# Side-chain recognition between a minibinder and a Thiotrichales transposase family protein

The target, a transposase family protein from Thiotrichales or one domain of it: MAEYSFNALKSNEKAFVAMTSLNVKEFLGLLERFSAAYQTDLHARGKRVDETRGRSDGKLALIEDKLFFILFYLKTYPLQEVLAYSFDLPQSVANHWIHRLCPVLQSALDNMGHKPIRLSSELMERLAEEGQGVNGSDARTH

The starting design, a 69-residue minibinder: SEQVAESQDLLEAALNHAHDKEKRTAYQARFRTLAREIRKDEDLRNKPQFKQTMKEYREAFPDSDVDAQ

Here is the predicted structure of the unmutated complex.
């Protein structure tokens, strides 16, 4: 079956762009800011500062796979059931990552300043909607 | 406190291994035991970080009865 991960897809740039809106270089540039934002999120949650990089074999354990996951969700906007199946996760865990990673992504984008990343306007609108909790299919999530 | 931080570490581990039923179950069990101990301490159970951790755990793992005795 197709594997939805950065490592599996980075060598197929056409598919990678279709799934994320970004080419690999743009993705890696965003990844640096996303990783920093994710560490800030962990610290705010009370976790000790830990520079553990993704050497885990867990699904979405690698920071690049977290970024791929949330960009895929925002770009393709699948039903959460389909998303969970695609990433081999329980649906409630996929939903948790959506709610947790959208603010992290927004923070990463805000911290890039004016450097252009060619995200689609549709993706950026979806990100803003998730941050306000007004997604039509998920309006009651809290 | 060390216990509240450890509870967040266990939640992260369970989330990172959510696809692996054996590992997820092991981390969930450790989380439940630790959460039970934290809740015995009025100051710890009322810390905002712990409340957030419990909220996220319940959202991510609704079938894991963290509130059962």

The site combines a largely nonpolar helical patch, formed by target V93, H96 and W97, with the basic residues R45, K47, K66 and R100 and a loop running through D57 to A61. From helix 1 of the binder, L15 rests against target H96 and W97, while E12 forms a salt bridge with target R100. Binder A18 and F61, both in loops, meet target V93, and E56 in helix 4 pairs with target R45.

All structures and effects described here are predicted, and none is measured. Each mutation is made in the binder and judged against the working design, the best sequence up to that point.

## 1. L11F

The L11F mutant shows much poorer predicted binding. Binder L11, in helix 1, has no steady contact with the target, and with phenylalanine there the complex cannot be modelled reliably. The contacts do not explain the loss, and the mutation is set aside.

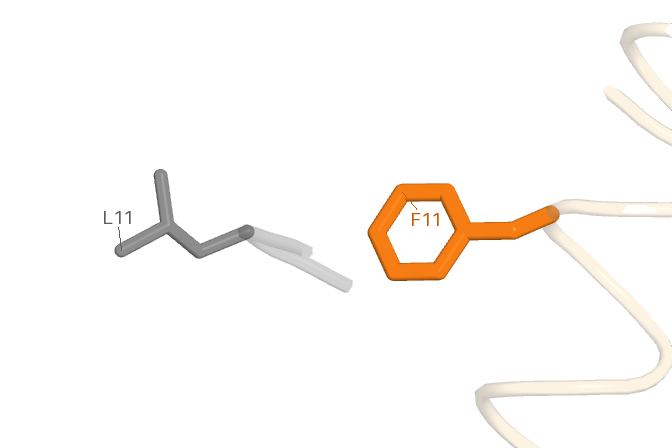
L11F on the earlier design's pose, with the old side chain gray and the new one orange; target residues, blue in close-ups, are too distant to appear. These views use one predicted model apiece and draw its polar contacts as dashes; some don't hold up in repeat predictions, and the text doesn't count them.

## 2. H17Q

Swapped into the working design, H17Q severely impairs modelled binding. Binder H17 only grazes target D57 from helix 1, and the mutant has no dependable placement. So slight a contact hardly accounts for the effect. Histidine stays.

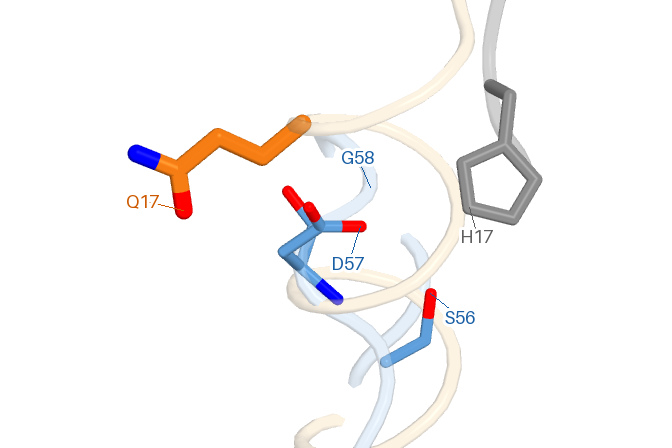
H17Q on the earlier pose, with target S56, D57 and G58.

## 3. K23M

After K23M, the binder is expected to hold the target far more loosely than the working design does. Binder K23, in helix 2, forms a salt bridge with target D57. Methionine has similar reach but no charge, which may be why no convincing complex emerges. Lysine is kept.

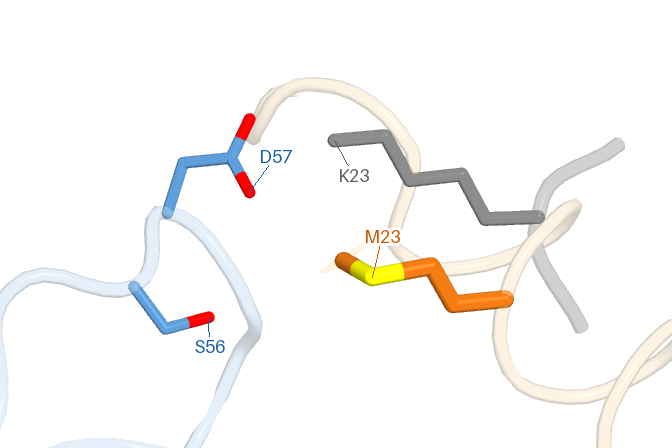
K23M on the earlier pose, with target S56 and D57.

## 4. K23V

The K23V mutant shows much weaker computed binding and is dropped. Valine cannot pair with target D57 either, and the binding mode is again uncertain. That both a flexible and a branched replacement fail suggests that this design suffers from exchanging the charge for a nonpolar group.

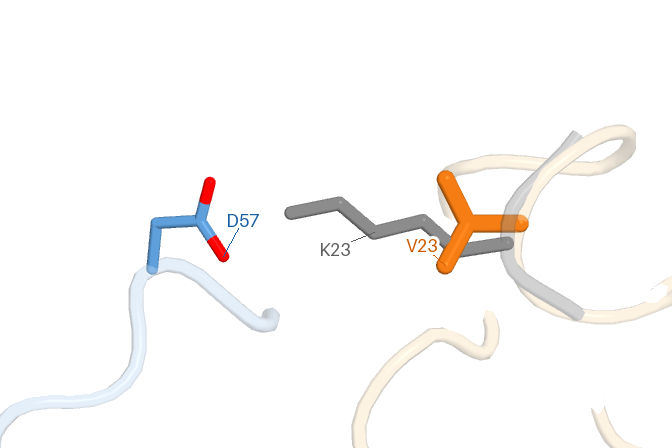
K23V on the earlier pose, with target D57.

## 5. A18I

Introduced into the working design, A18I sharply reduces predicted binding. Binder A18 lies against target V93 from the loop after helix 1. The mutant cannot be placed with confidence, possibly because isoleucine needs more room than this contact allows. Alanine remains.

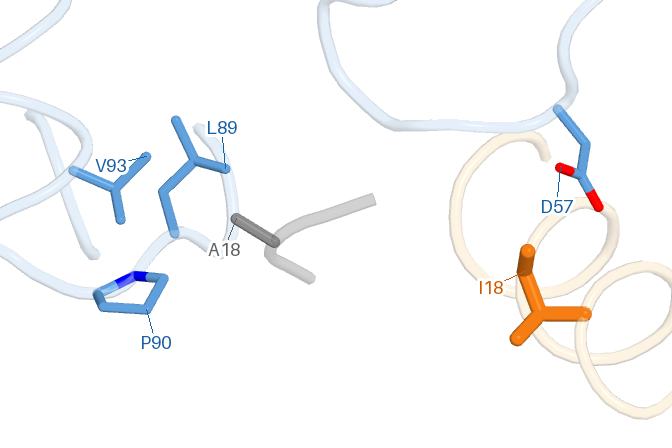
A18I on the earlier pose, with target D57, L89, P90 and V93.

## 6. D43A

After D43A, the binder is predicted to grip the target more tightly than the working design does. Position 43, in binder helix 3, makes no lasting target contact as either residue, although elsewhere binder A5 now meets target R48. The benefit is presumably indirect, perhaps reflecting alanine's greater preference for a helix. D43A joins the working design.

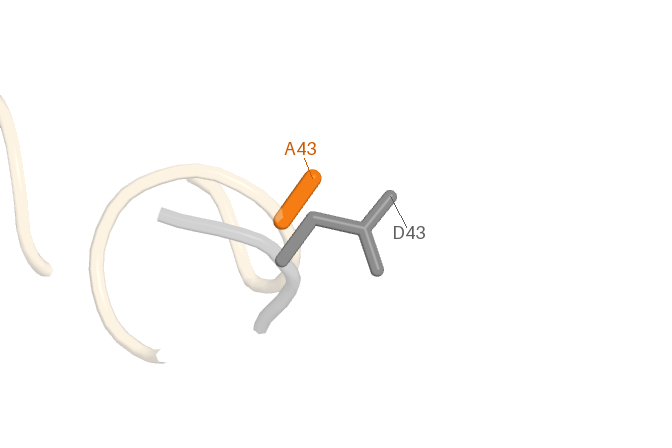
D43A, with no target residue near enough to be drawn.

## 7. A18G

The A18G mutant shows far poorer modelled binding and is not retained. Glycine removes the methyl group at the contact with target V93 and makes the backbone more flexible. Either effect could explain why the mutant has no well-defined position on the target.

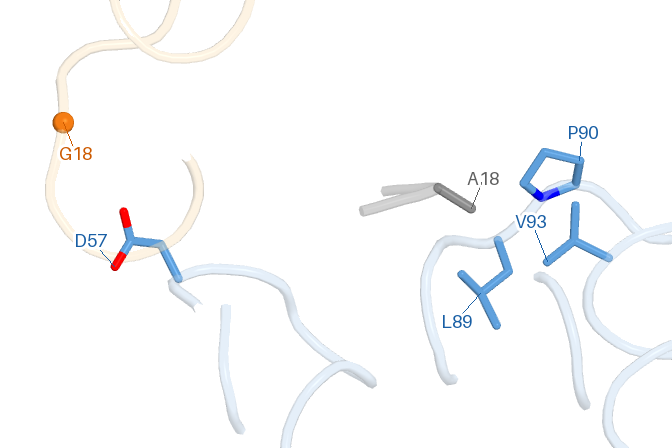
A18G on the earlier pose, with target D57, L89, P90 and V93.

## 8. L11F

Added to the working design, which now carries D43A, L11F greatly boosts predicted binding. Where leucine has no consistent partner, binder F11 lies against target H96, plausibly because its larger, flat ring can reach the imidazole. The same mutation fares badly in mutant 1, so its value appears to depend on D43A, though the contacts do not show how. L11F is carried forward.

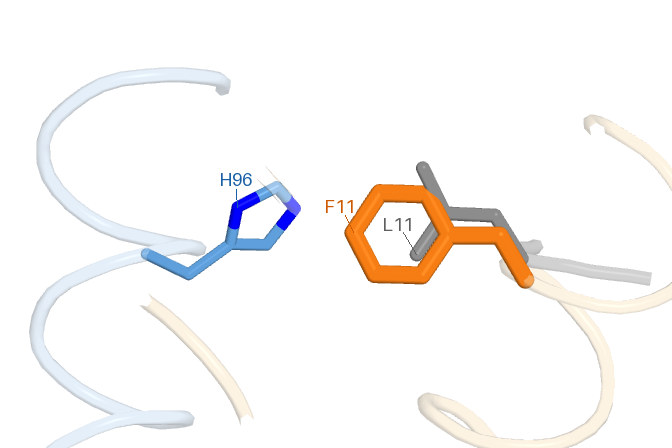
L11F, with target H96.

## 9. N16D

With N16D, the binder is expected to hold on much more loosely than the working design. At this stage binder N16, in helix 1, touches target A61 and shares a backbone-to-backbone hydrogen bond with target K59. Aspartate yields no reliable complex, perhaps because a charge is costly to bury against this loop. Asparagine stays.

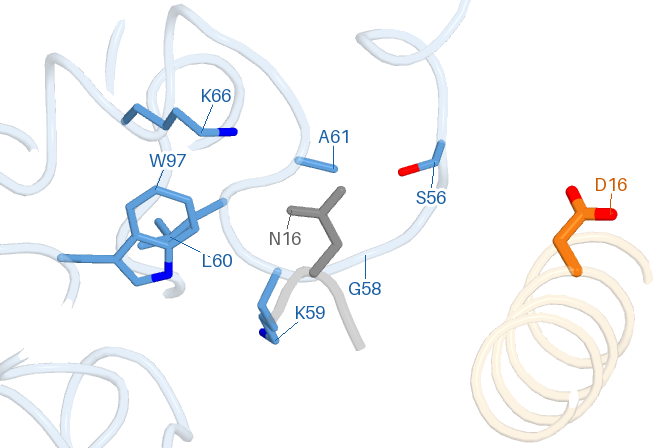
N16D on the earlier pose, with target residues including K59, A61, K66 and W97.

## 10. N16Y

The N16Y mutant shows better predicted binding. Binder Y16 preserves the backbone bond to target K59 and the contact with A61, extends to target G58, L60, K66 and W97, and hydrogen-bonds to K66. A broad, neutral ring with a polar tip seems well suited to this space between loop and helices.

Elsewhere, binder E12 gains a salt bridge to target K47 but loses its hydrogen bond to target Y38. Binder L15 reaches target V93, and binder H19 leaves target G58. The salt bridge from binder K23 to target D57 also disappears, so it is apparently dispensable here. N16Y joins D43A and L11F.

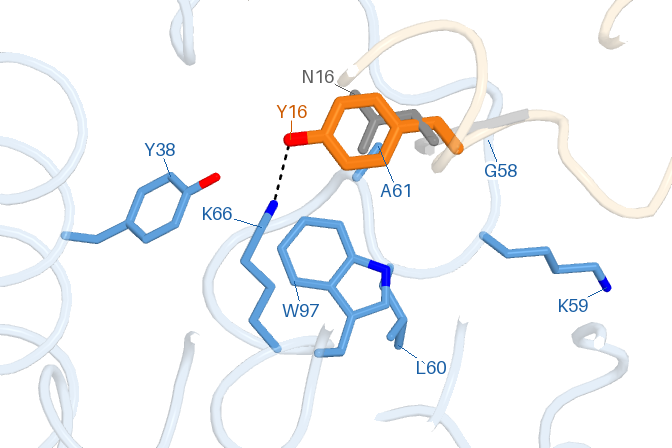
N16Y, with target Y38, G58, K59, L60, A61, K66 and W97.

## 11. F61I

Placed in the working design, F61I strongly impairs computed binding. Binder F61 sits against target V93 from the loop after helix 4, whereas isoleucine gives up that contact and merely brushes target S92. Nonpolar character is probably insufficient without the ring's reach and shape. Phenylalanine is kept.

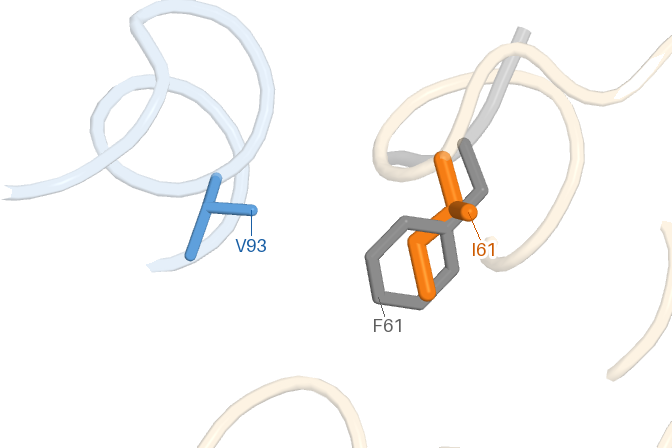
F61I, with target V93.

## 12. A18K

After A18K, the binder's predicted hold is far looser than that of the working design. Binder A18 now nestles against both P90 and V93 of the target, and the lysine mutant has no trustworthy bound arrangement. A long, charged chain likely fits this nonpolar spot poorly. With isoleucine and glycine also disfavored, alanine appears closely matched to the space, and it stays.

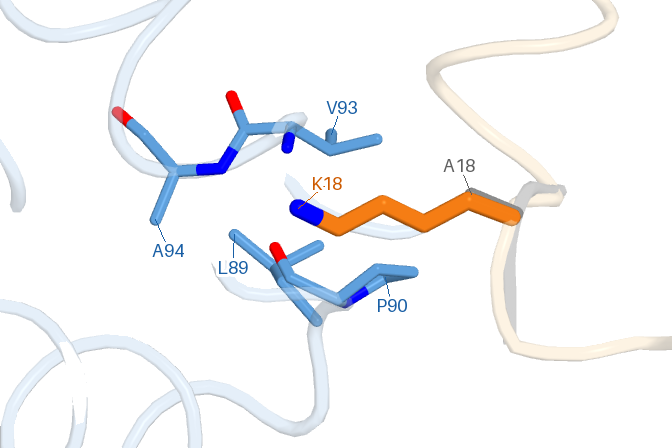
A18K on the earlier pose, with target L89, P90, V93 and A94.

## 13. A60Q

The A60Q mutant shows much poorer computed binding and is set aside. Binder A60, in helix 4, hydrogen-bonds through its backbone to target S92. Glutamine could in principle do likewise, but its bulk may prevent so close an approach. No dependable model of the mutant complex is available to confirm this.

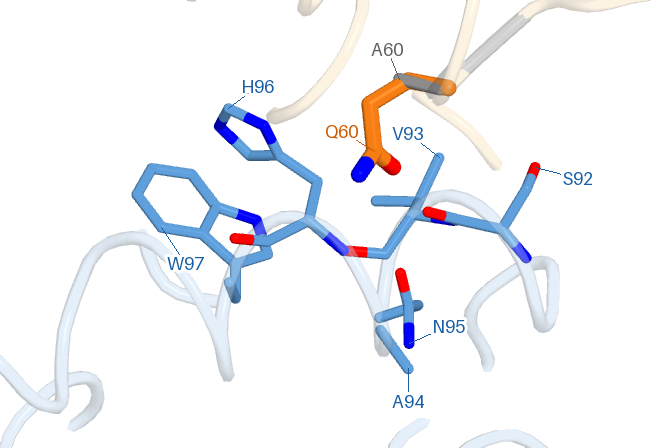
A60Q on the earlier pose, with target S92 through W97.

## 14. Q52W

Swapped into the working design, Q52W greatly weakens predicted binding. Binder Q52, in helix 4, has only a glancing contact with target R45, and tryptophan leaves the binder's placement unresolved. The contacts offer no clear explanation. Glutamine remains.

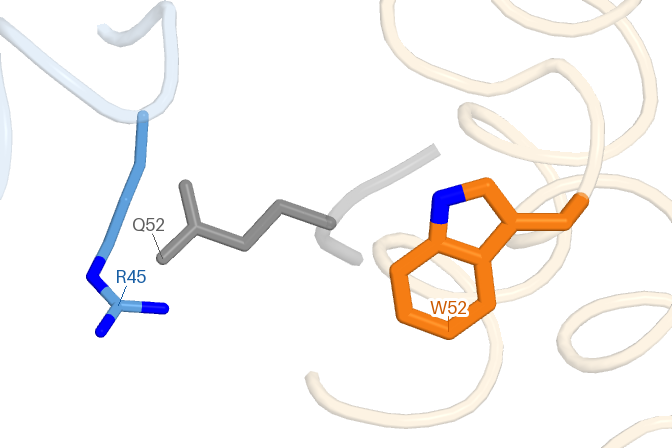
Q52W on the earlier pose, with target R45.

## 15. E56D

Carrying E56D, the binder is expected to hold the target far less tightly than the working design does. Binder E56 forms a salt bridge with target R45 and leans on target H96. Aspartate keeps the charge but gives no settled complex, suggesting that a chain one methylene shorter cannot serve both partners. Glutamate stays.

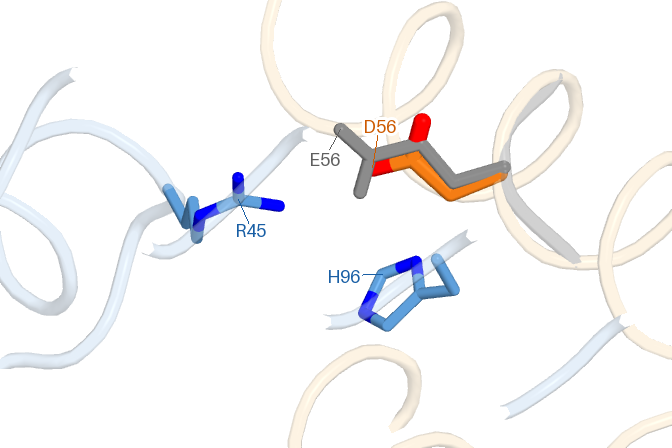
E56D on the earlier pose, with target R45 and H96.

## 16. E56S

The E56S mutant shows far weaker modelled binding and is dropped. Its bound geometry is uncertain, but serine lacks the charge to pair with target R45 and offers little surface to target H96. Both replacements shorten the side chain, which points to reach as a requirement here.

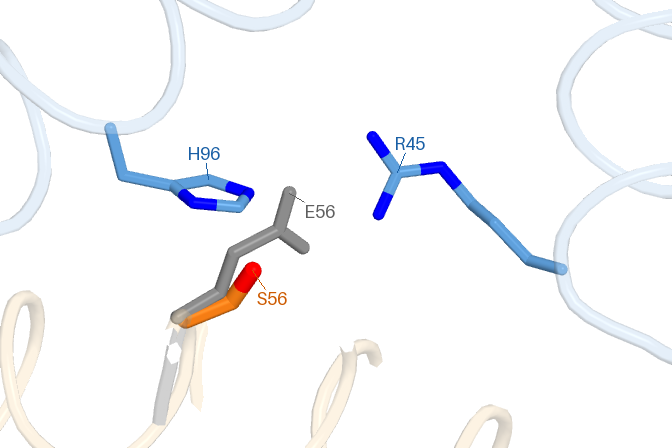
E56S on the earlier pose, with target R45 and H96.

## What the target asks of a binder

The best design in the series carries L11F, N16Y and D43A, and is predicted to bind far better than the start, with a confidently modelled interface.

Its sequence: SEQVAESQDLFEAALYHAHDKEKRTAYQARFRTLAREIRKDEALRNKPQFKQTMKEYREAFPDSDVDAQ

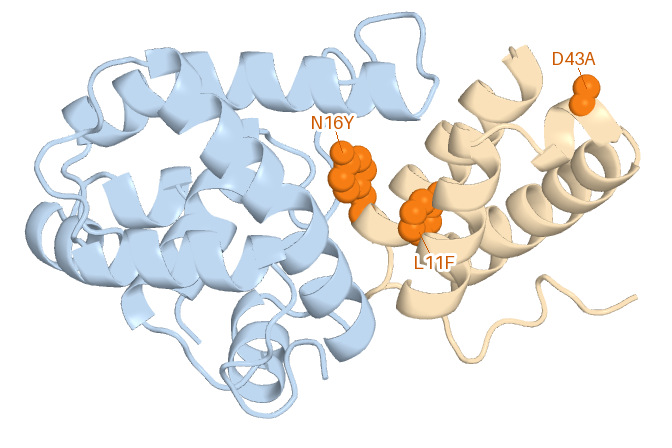
The final complex, with the target pale blue, the binder pale orange and the side chains of L11F, N16Y and D43A as orange spheres.

The predictions favor a binder that covers target V93, H96 and W97 with nonpolar side chains: leucine at binder position 15 and phenylalanine at 11 and 61. Binder F11 helps only in the presence of A43, which lies outside the interface. They also favor tyrosine at binder position 16, spanning the target's G58 to A61 loop, K66 and W97. Around this core, acidic side chains complement the basic surface, with binder D9 and E12 meeting target K47, E12 also meeting target R100, and binder E56 reaching target R45.

Alanine is preferred at the close approaches made by binder positions 18 and 60. The predictions disfavor the larger residues tried at either, glycine at 18, aspartate at 16, a shorter side chain at 56 and isoleucine at 61. For less evident reasons, they also disfavor glutamine at 17, tryptophan at 52 and, at least in the starting design, nonpolar residues at 23.